The target is the bacterial carnitine operon protein CaiE.

Target sequence: MIRAYCGISPRIDATAFVADSAEVIGDVTVGRESSIWFQSVVRGDVNYILIGSRTNIQDCCVLHVRKDTYPLIIGDEVTVGHRVVLHGCTVRNRVLIGIGAIVLDGAVVEENSIVGAGTLIPPGFRVPSGTVVMGVPAKVKRDLRPDEIQLIEQSAKNYVEYLKKYI

Starting binder sequence: GKMKLNKEERREMRRLRREFRQLMRAYRRYLRRGGKVSKQDLKYIVVYIKRFRKAMKKNDVDEAEDSLMMLGMAIDNVLR

Predicted starting complex, target first:
Amino acid sequence: MIRAYCGISPRIDATAFVADSAEVIGDVTVGRESSIWFQSVVRGDVNYILIGSRTNIQDCCVLHVRKDTYPLIIGDEVTVGHRVVLHGCTVRNRVLIGIGAIVLDGAVVEENSIVGAGTLIPPGFRVPSGTVVMGVPAKVKRDLRPDEIQLIEQSAKNYVEYLKKYI
Amino acid sequence: GKMKLNKEERREMRRLRREFRQLMRAYRRYLRRGGKVSKQDLKYIVVYIKRFRKAMKKNDVDEAEDSLMMLGMAIDNVLR
Repeated sequence: MIRAYCGISPRIDATAFVADSAEVIGDVTVGRESSIWFQSVVRGDVNYILIGSRTNIQDCCVLHVRKDTYPLIIGDEVTVGHRVVLHGCTVRNRVLIGIGAIVLDGAVVEENSIVGAGTLIPPGFRVPSGTVVMGVPAKVKRDLRPDEIQLIEQSAKNYVEYLKKYI
Repeated sequence: GKMKLNKEERREMRRLRREFRQLMRAYRRYLRRGGKVSKQDLKYIVVYIKRFRKAMKKNDVDEAEDSLMMLGMAIDNVLR
């Protein structure tokens, strides 16, 4: 369900898919060919949420903000795996966030990186560009291998194709 | 060379085997139901299966965990 908050309505590109069971509320912008999947909550009530293009927010995710201090900013070609929590953080382009990860206020996930499944990114933590991070709390595990950047890009492409079956 | 494993590492290897079997069962089910896999996605899946199996034979826990994580992401990318 897509709904306003205090007179501000989500702005969702015509090519994007939003599942019927998702909740998208308030000051939320969703770019071209992006998708928000079943039972996810995207609530831009006390700060704004920006979601770029060809970005997928998989099932049962929670996307929220910190009043006044931390909006939620998600770039292009980002995969946000099932049951991920993104709260008041910045996620740059071509990032893959594994199933069940949690990314907290003020954290920055730089481009071309992978956050492993179940990882906890603590407040203010910076994931360096081109790295794999894992663990609770997160630690940089290694640099991405060359083929892994292509895997991130392919994930985004796959979800652009998958959303077409629902629109 | 096969690496020696301590008690904690042996426990971790058992967990990784269990997770691998579960992941492969899901992937095979997808294929049996007529699921399609692009040539590029298949390449990633095959690479990480091979890396995982090699790491398991060598008792390389760190590489096995890494390879399984990557395999999981590659398969999850397809199962949607």

Every structure and binding outcome here is a computational prediction, and none comes from an assay.

## Round 1: E65R

Q: Does E65R give the binder better predicted affinity for CaiE than the starting design, our first parent, has?

A: No, much poorer predicted affinity. In the parent, Glu65 on the binder's helix 3 rests against the target's Met134. With arginine there, no reliable bound arrangement emerges, so there are no new contacts to compare. One possible reason is charge: the edit turns a negative side chain positive near the target's Lys141. The parent keeps Glu65.

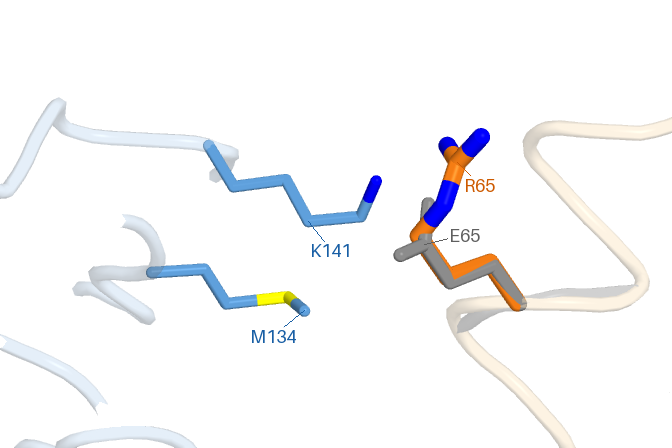
E65R laid onto the parent's pose near Met134 and Lys141, with the old side chain in gray, the new one in orange and the target's residues in blue. Dashes in these pictures mark polar contacts in a single prediction; the text counts only contacts that most of the models share.

## Round 2: D66P

Q: Does D66P weaken the modelled interaction between binder and target?

A: Yes, it weakens it greatly. Asp66, also on the binder's helix 3, lies against the target's Lys141 and Arg142 and forms salt bridges with Arg142 and Arg145. The proline variant cannot be placed on the target with any certainty. Proline removes the charge and lacks the backbone NH that a helix needs, so it may distort this binding helix as well. The edit is dropped.

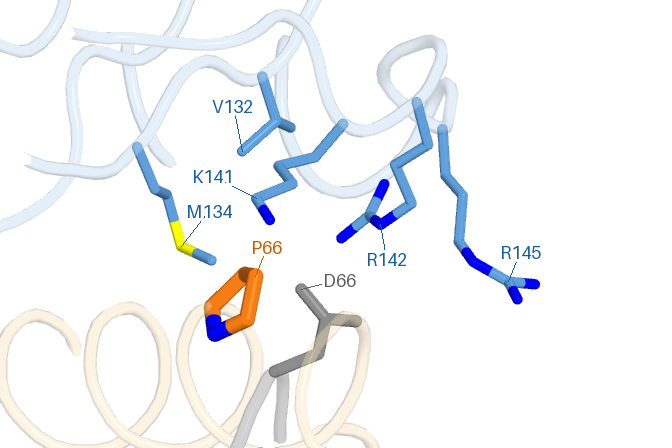
D66P with the target's Val132, Met134, Lys141, Arg142 and Arg145.

## Round 3: R80F

Q: How would you characterise the predicted impact of R80F on the bound state?

A: The bound state is stabilised. Arg80, the binder's last residue, sits in a loop and touches the target's His82 and Tyr162. Phenylalanine keeps the Tyr162 contact and reaches Trp37, Tyr159 and Tyr166 too. An uncharged ring plausibly suits this aromatic cluster better than a charged group that prefers to stay in water. The R80F design becomes the parent.

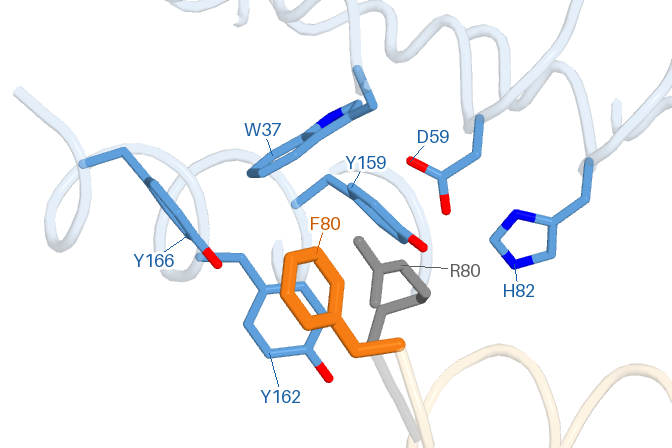
R80F with the target's Trp37, His82, Tyr159, Tyr162 and Tyr166.

## Round 4: D66T

Q: Can you tell me how predicted binding shifts, if at all, with D66T?

A: It shifts downward. The binder's Asp66 gives up its salt bridges to Arg142 and Arg145, and threonine only grazes the target's Val132, Met134, Lys141 and Arg142. New salt bridges form from the binder's Arg51, Asp62 and Glu63, but its Asp41 and Tyr44 lose hydrogen bonds to the target. In this parent, the gains apparently fail to cover the losses. Asp66 stays.

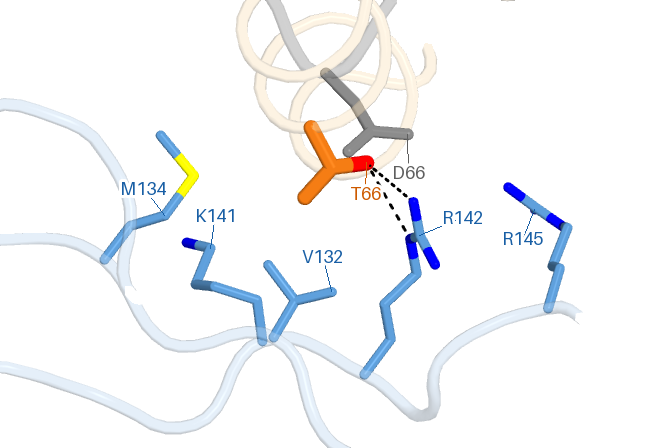
D66T with the target's Val132, Met134, Lys141, Arg142 and Arg145.

## Round 5: F80Q

Q: Does F80Q give the binder better predicted affinity than the parent has?

A: No, about equal predicted affinity. Glutamine at the binder's tail keeps the contact with the target's Tyr162 and makes a backbone hydrogen bond with His82, while leaving Trp37, Tyr159 and Tyr166. The hydrogen bond may compensate for the lost packing. A ring is evidently not essential here, and shedding arginine's charge may have been part of the earlier gain. The parent retains Phe80.

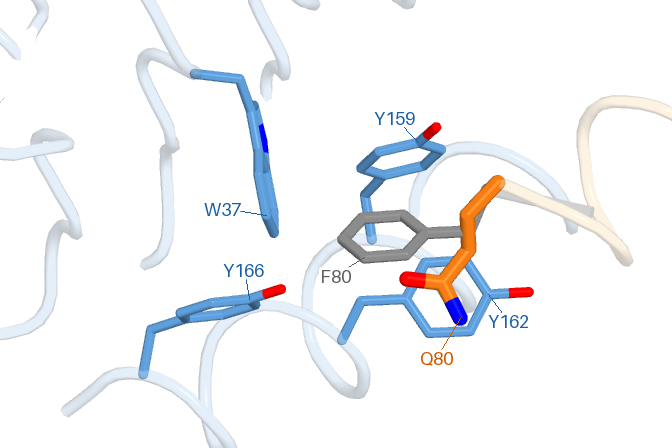
F80Q with the target's Trp37, Tyr159, Tyr162 and Tyr166.

## Round 6: D41L

Q: Is D41L expected to weaken the interaction between binder and target?

A: Yes, severely. Asp41 on the binder's helix 2 makes a hydrogen bond to Asn158 on a target helix. Leucine is similar in size, but its side chain cannot form that bond, and the variant yields no trustworthy bound model. This suggests that a polar partner for Asn158 helps to position helix 2, although one lost bond may not explain so large a drop. Asp41 is kept.

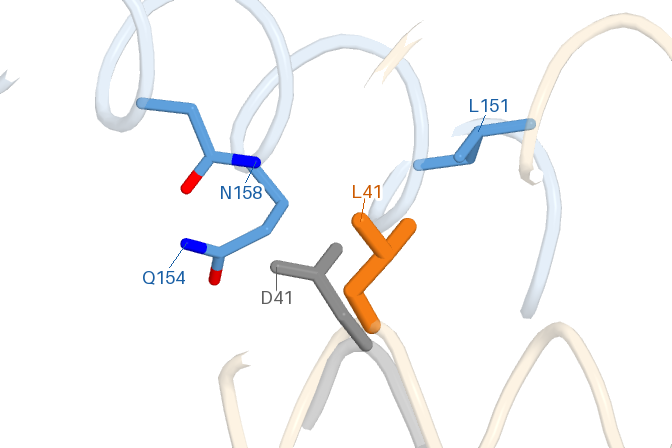
D41L with the target's Leu151, Gln154 and Asn158.

## Round 7: R51E

Q: What impact is R51E predicted to have on the bound state?

A: The bound state is essentially unaltered. Arg51 on the binder's helix 2 lies against the target's Arg145, putting like charges together, and glutamate turns that pairing into a salt bridge. Elsewhere, the binder's Met69 and Asn77 gain contacts, while its Tyr44 loses a hydrogen bond to the backbone of the target's Gln150. The changes may offset one another, but even an attractive-looking charge reversal brings no clear gain. Arg51 remains.

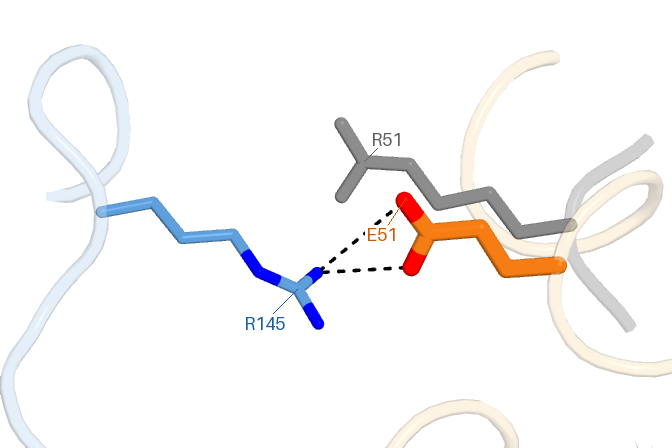
R51E with the target's Arg145.

## Round 8: F80D

Q: How does computed binding shift, if at all, with F80D?

A: It shifts sharply downward. The binder loses the ring that nestles among the target's Trp37, Tyr159, Tyr162 and Tyr166, and no dependable placement is found for the aspartate variant. Since glutamine is tolerated, loss of the ring alone is an unlikely explanation. More probably, a short, negatively charged side chain is costly to draw out of water into these aromatic surroundings. The edit is discarded.

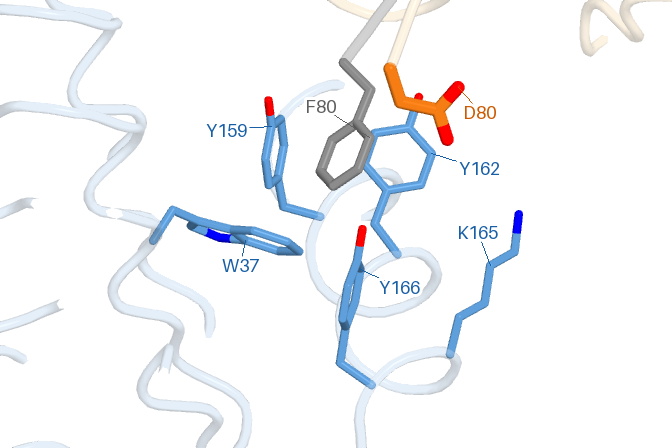
F80D with the target's Trp37, Tyr159, Tyr162, Lys165 and Tyr166.

## Round 9: R51Y

Q: Does R51Y improve on the parent's predicted affinity for the target?

A: No, predicted affinity is about equal. Tyrosine leans on the target's Arg145 as the binder's Arg51 does, without bringing a positive charge to it. Positive, negative and neutral side chains now all fare similarly at this position, which suggests that the charge facing Arg145 matters little in this parent. The parent is unchanged.

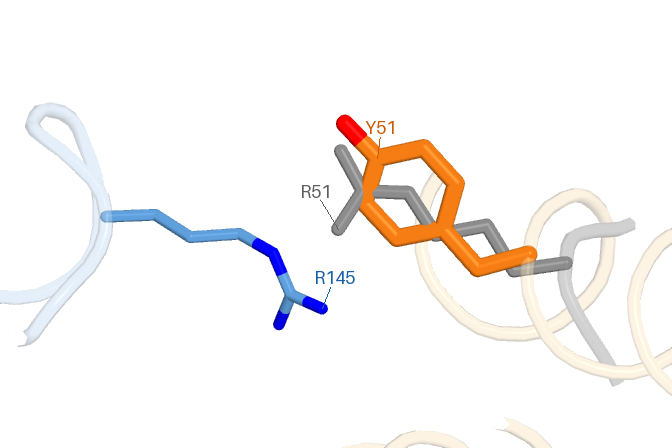
R51Y with the target's Arg145.

## Round 10: D66E

Q: Does D66E weaken the predicted interaction with the target?

A: Yes, it weakens the interaction. Glutamate at the binder's position 66 keeps the salt bridge to the target's Arg142 and touches Met134, but lets go of Lys141 and Arg145. The binder's Glu63 also loses its bridge to Arg145, Gln40 and Tyr44 lose contacts, and Arg51 comes close to the like-charged Arg142. Although Met69 gains a contact with the target's Gly116, the longer side chain seems to unsettle its surroundings despite carrying the same charge. The parent keeps Asp66.

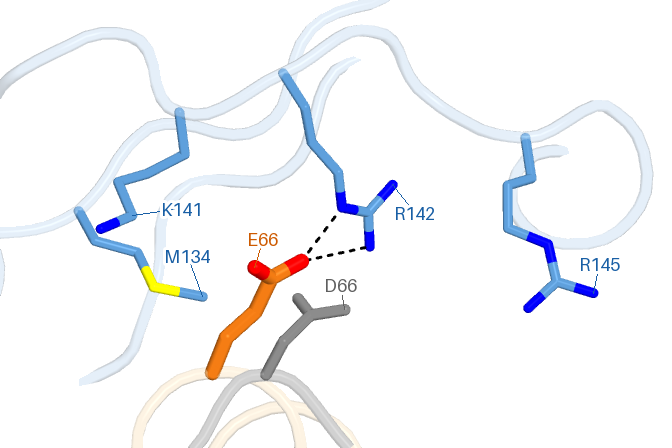
D66E with the target's Met134, Lys141, Arg142 and Arg145.

## Round 11: Q40R

Q: How would you describe the effect of Q40R on the modelled bound state?

A: The bound state is about as stable as before. Gln40 on the binder's helix 2 rests on the target's Gln154, and arginine does the same without finding a partner for its charge. Both side chains are long and flexible with polar ends, so either can probably supply this simple contact. The edit is not carried forward.

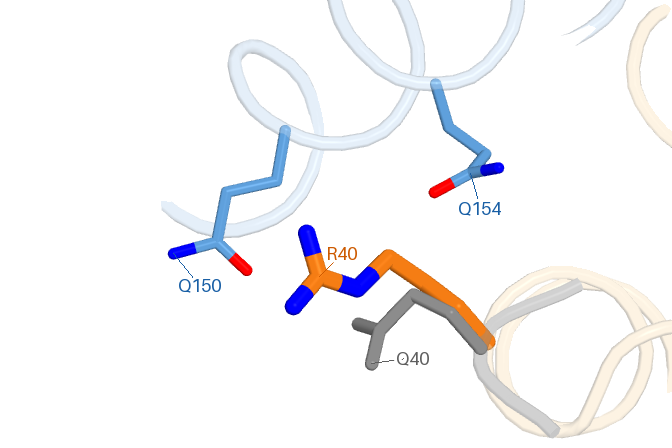
Q40R with the target's Gln150 and Gln154.

## Round 12: Y44L

Q: Could you tell me whether predicted binding shifts with Y44L?

A: It shifts strongly upward. Tyr44 on the binder's helix 2 lies against the target's Gln150 and Leu151 and hydrogen-bonds to their backbone. Leucine gives up those bonds but fits along more of the target helix, touching Asp147, Gln150, Leu151 and Gln154.

The binder's Tyr48 now presses against Asp147 and bonds to its backbone, and Arg51 gains a salt bridge to the same residue. The losses include Tyr48's hydrogen bond to the target's Glu148 and Asp66's bridge to Arg145. A compact hydrophobic side chain likely lets the two helices fit together more closely. This design, carrying R80F and Y44L, is the new parent.

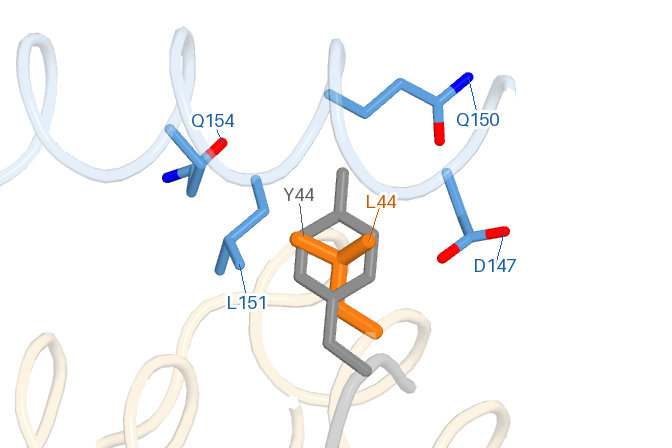
Y44L with the target's Asp147, Gln150, Leu151 and Gln154.

## Round 13: R51A

Q: Does R51A give the binder better predicted affinity than the parent has?

A: No, poorer predicted affinity. In this parent, the binder's Arg51 both touches the target's Arg145 and forms a salt bridge with Asp147. Alanine is too short to keep any lasting contact. The binder also loses Tyr48's bond to the Asp147 backbone and Asp66's bridge to Lys141. Reaching the target from this position appears to be worth more than relief from the nearby like charge. Arg51 is retained.

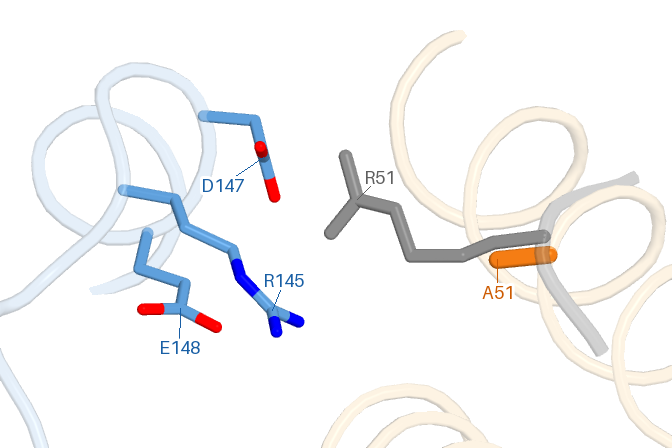
R51A with the target's Arg145, Asp147 and Glu148.

## Round 14: F80Y

Q: Is F80Y predicted to weaken the interaction between binder and target?

A: No, the interaction is essentially unaffected. Tyrosine at the binder's tail still meets the target's Trp37, Tyr159 and Tyr162, though no longer Tyr166. Its hydroxyl makes no new hydrogen bond to the target. The result fits a site that accepts several uncharged side chains. Phe80 stays in the parent.

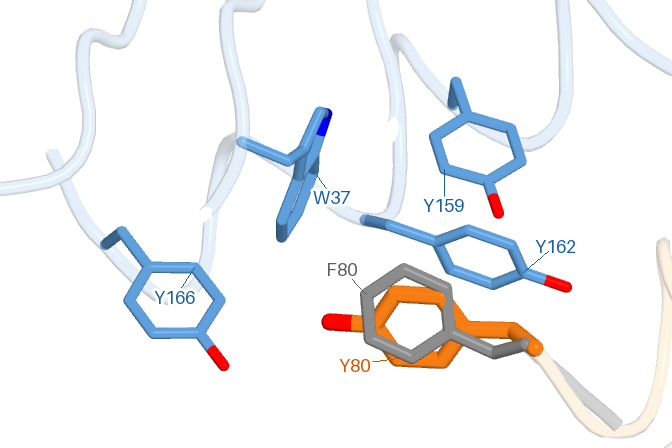
F80Y with the target's Trp37, Tyr159, Tyr162 and Tyr166.

## Round 15: L44W

Q: How would you characterise the computed impact of L44W on the bound state?

A: The bound state is greatly destabilised. Tryptophan at the binder's position 44 touches the target's Asp147 and Leu151 but loses leucine's contacts with Gln150 and Gln154. The binder's Tyr48 trades its hydrogen bonds to Asp147 for one to Glu148, and Asp41 parts from Gln154, although Asp66 regains its bridge to Arg145. As with tyrosine, a bulky ring probably keeps the helices from seating well. Leu44 is kept.

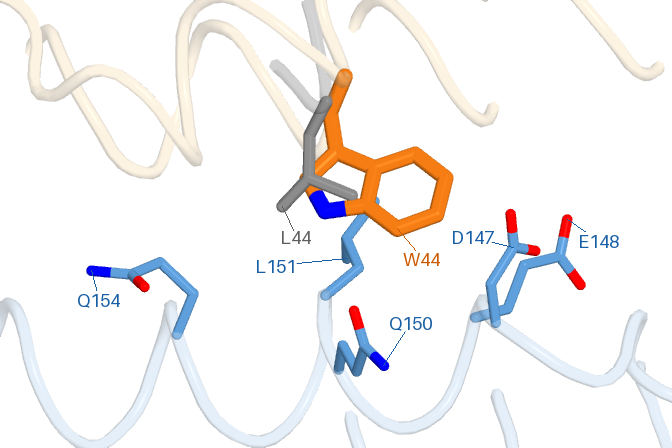
L44W with the target's Asp147, Glu148, Gln150, Leu151 and Gln154.

## Round 16: D66T

Q: How does predicted binding shift, if at all, with D66T in the parent that carries Leu44?

A: It shifts upward. Here the binder's Asp66 forms salt bridges with the target's Lys141 and Arg142, but also sits close to the negatively charged Glu148. Neutral threonine only brushes Met134, Lys141 and Arg142. Meanwhile, the binder's Tyr48 settles against Glu148, Arg51 gains a salt bridge to it, and Glu65 gains contact with Met134.

Removing the repulsion plausibly frees Glu148 for these partners. The same edit lowered predicted binding in round 4, and the only sequence difference is Y44L, so its value depends on that context. D66T is carried forward.

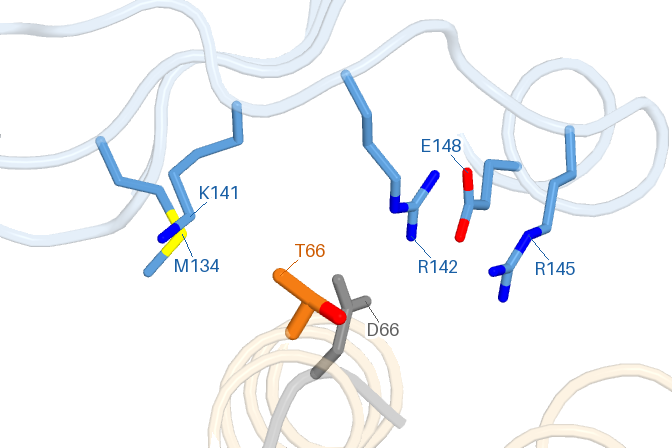
D66T with the target's Met134, Lys141, Arg142, Arg145 and Glu148.

## What CaiE wants from a binder

The best design overall combines Y44L, D66T and R80F. It is predicted to bind far better than the starting design, and its interface is modelled with confidence.

Final binder sequence: GKMKLNKEERREMRRLRREFRQLMRAYRRYLRRGGKVSKQDLKLIVVYIKRFRKAMKKNDVDEAETSLMMLGMAIDNVLF

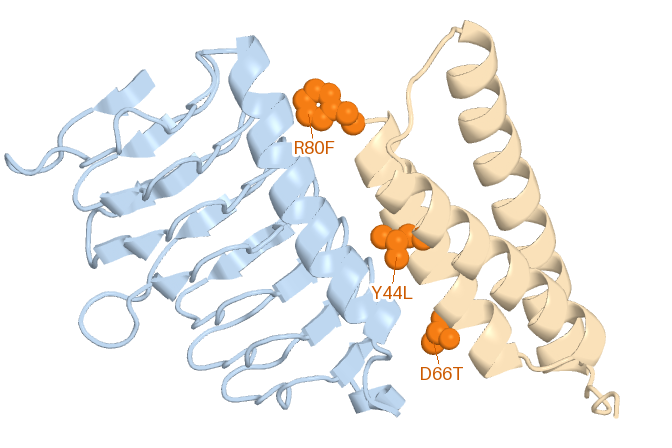
The whole final complex, with the target in pale blue, the binder in pale orange and the side chains that differ from the start as orange spheres.

On the binder's helix 2, the predictions favor a compact hydrophobic leucine at position 44, against the target helix around Leu151, over the bulkier tyrosine or tryptophan. They favor keeping Asp41 as a hydrogen-bond partner for Asn158 and avoiding leucine there. With Leu44 in place, Arg51 reaches the target's Asp147 and Glu148 alongside Tyr48, and should not be trimmed to alanine. Position 40 accepts glutamine or arginine.

On helix 3, the binder's Met69, Met70 and Met73 cover a hydrophobic surface that includes the target's Leu96, Ile114, Val132 and Met134. Its Asp62 and Glu63 pair with Lys141 and Arg145, and Asn77 meets Ser155 and Tyr162. None of these was edited, so their importance is inferred from contacts alone. The predictions favor glutamate over arginine at 65, and a small, neutral threonine at 66 once Leu44 is present. Proline and glutamate at 66 both fare poorly in the Tyr44 parents where they are tried.

At position 80, facing the target's aromatic cluster, the predictions favor an uncharged side chain. Phenylalanine, tyrosine and glutamine do about equally well, while arginine and especially aspartate are best avoided.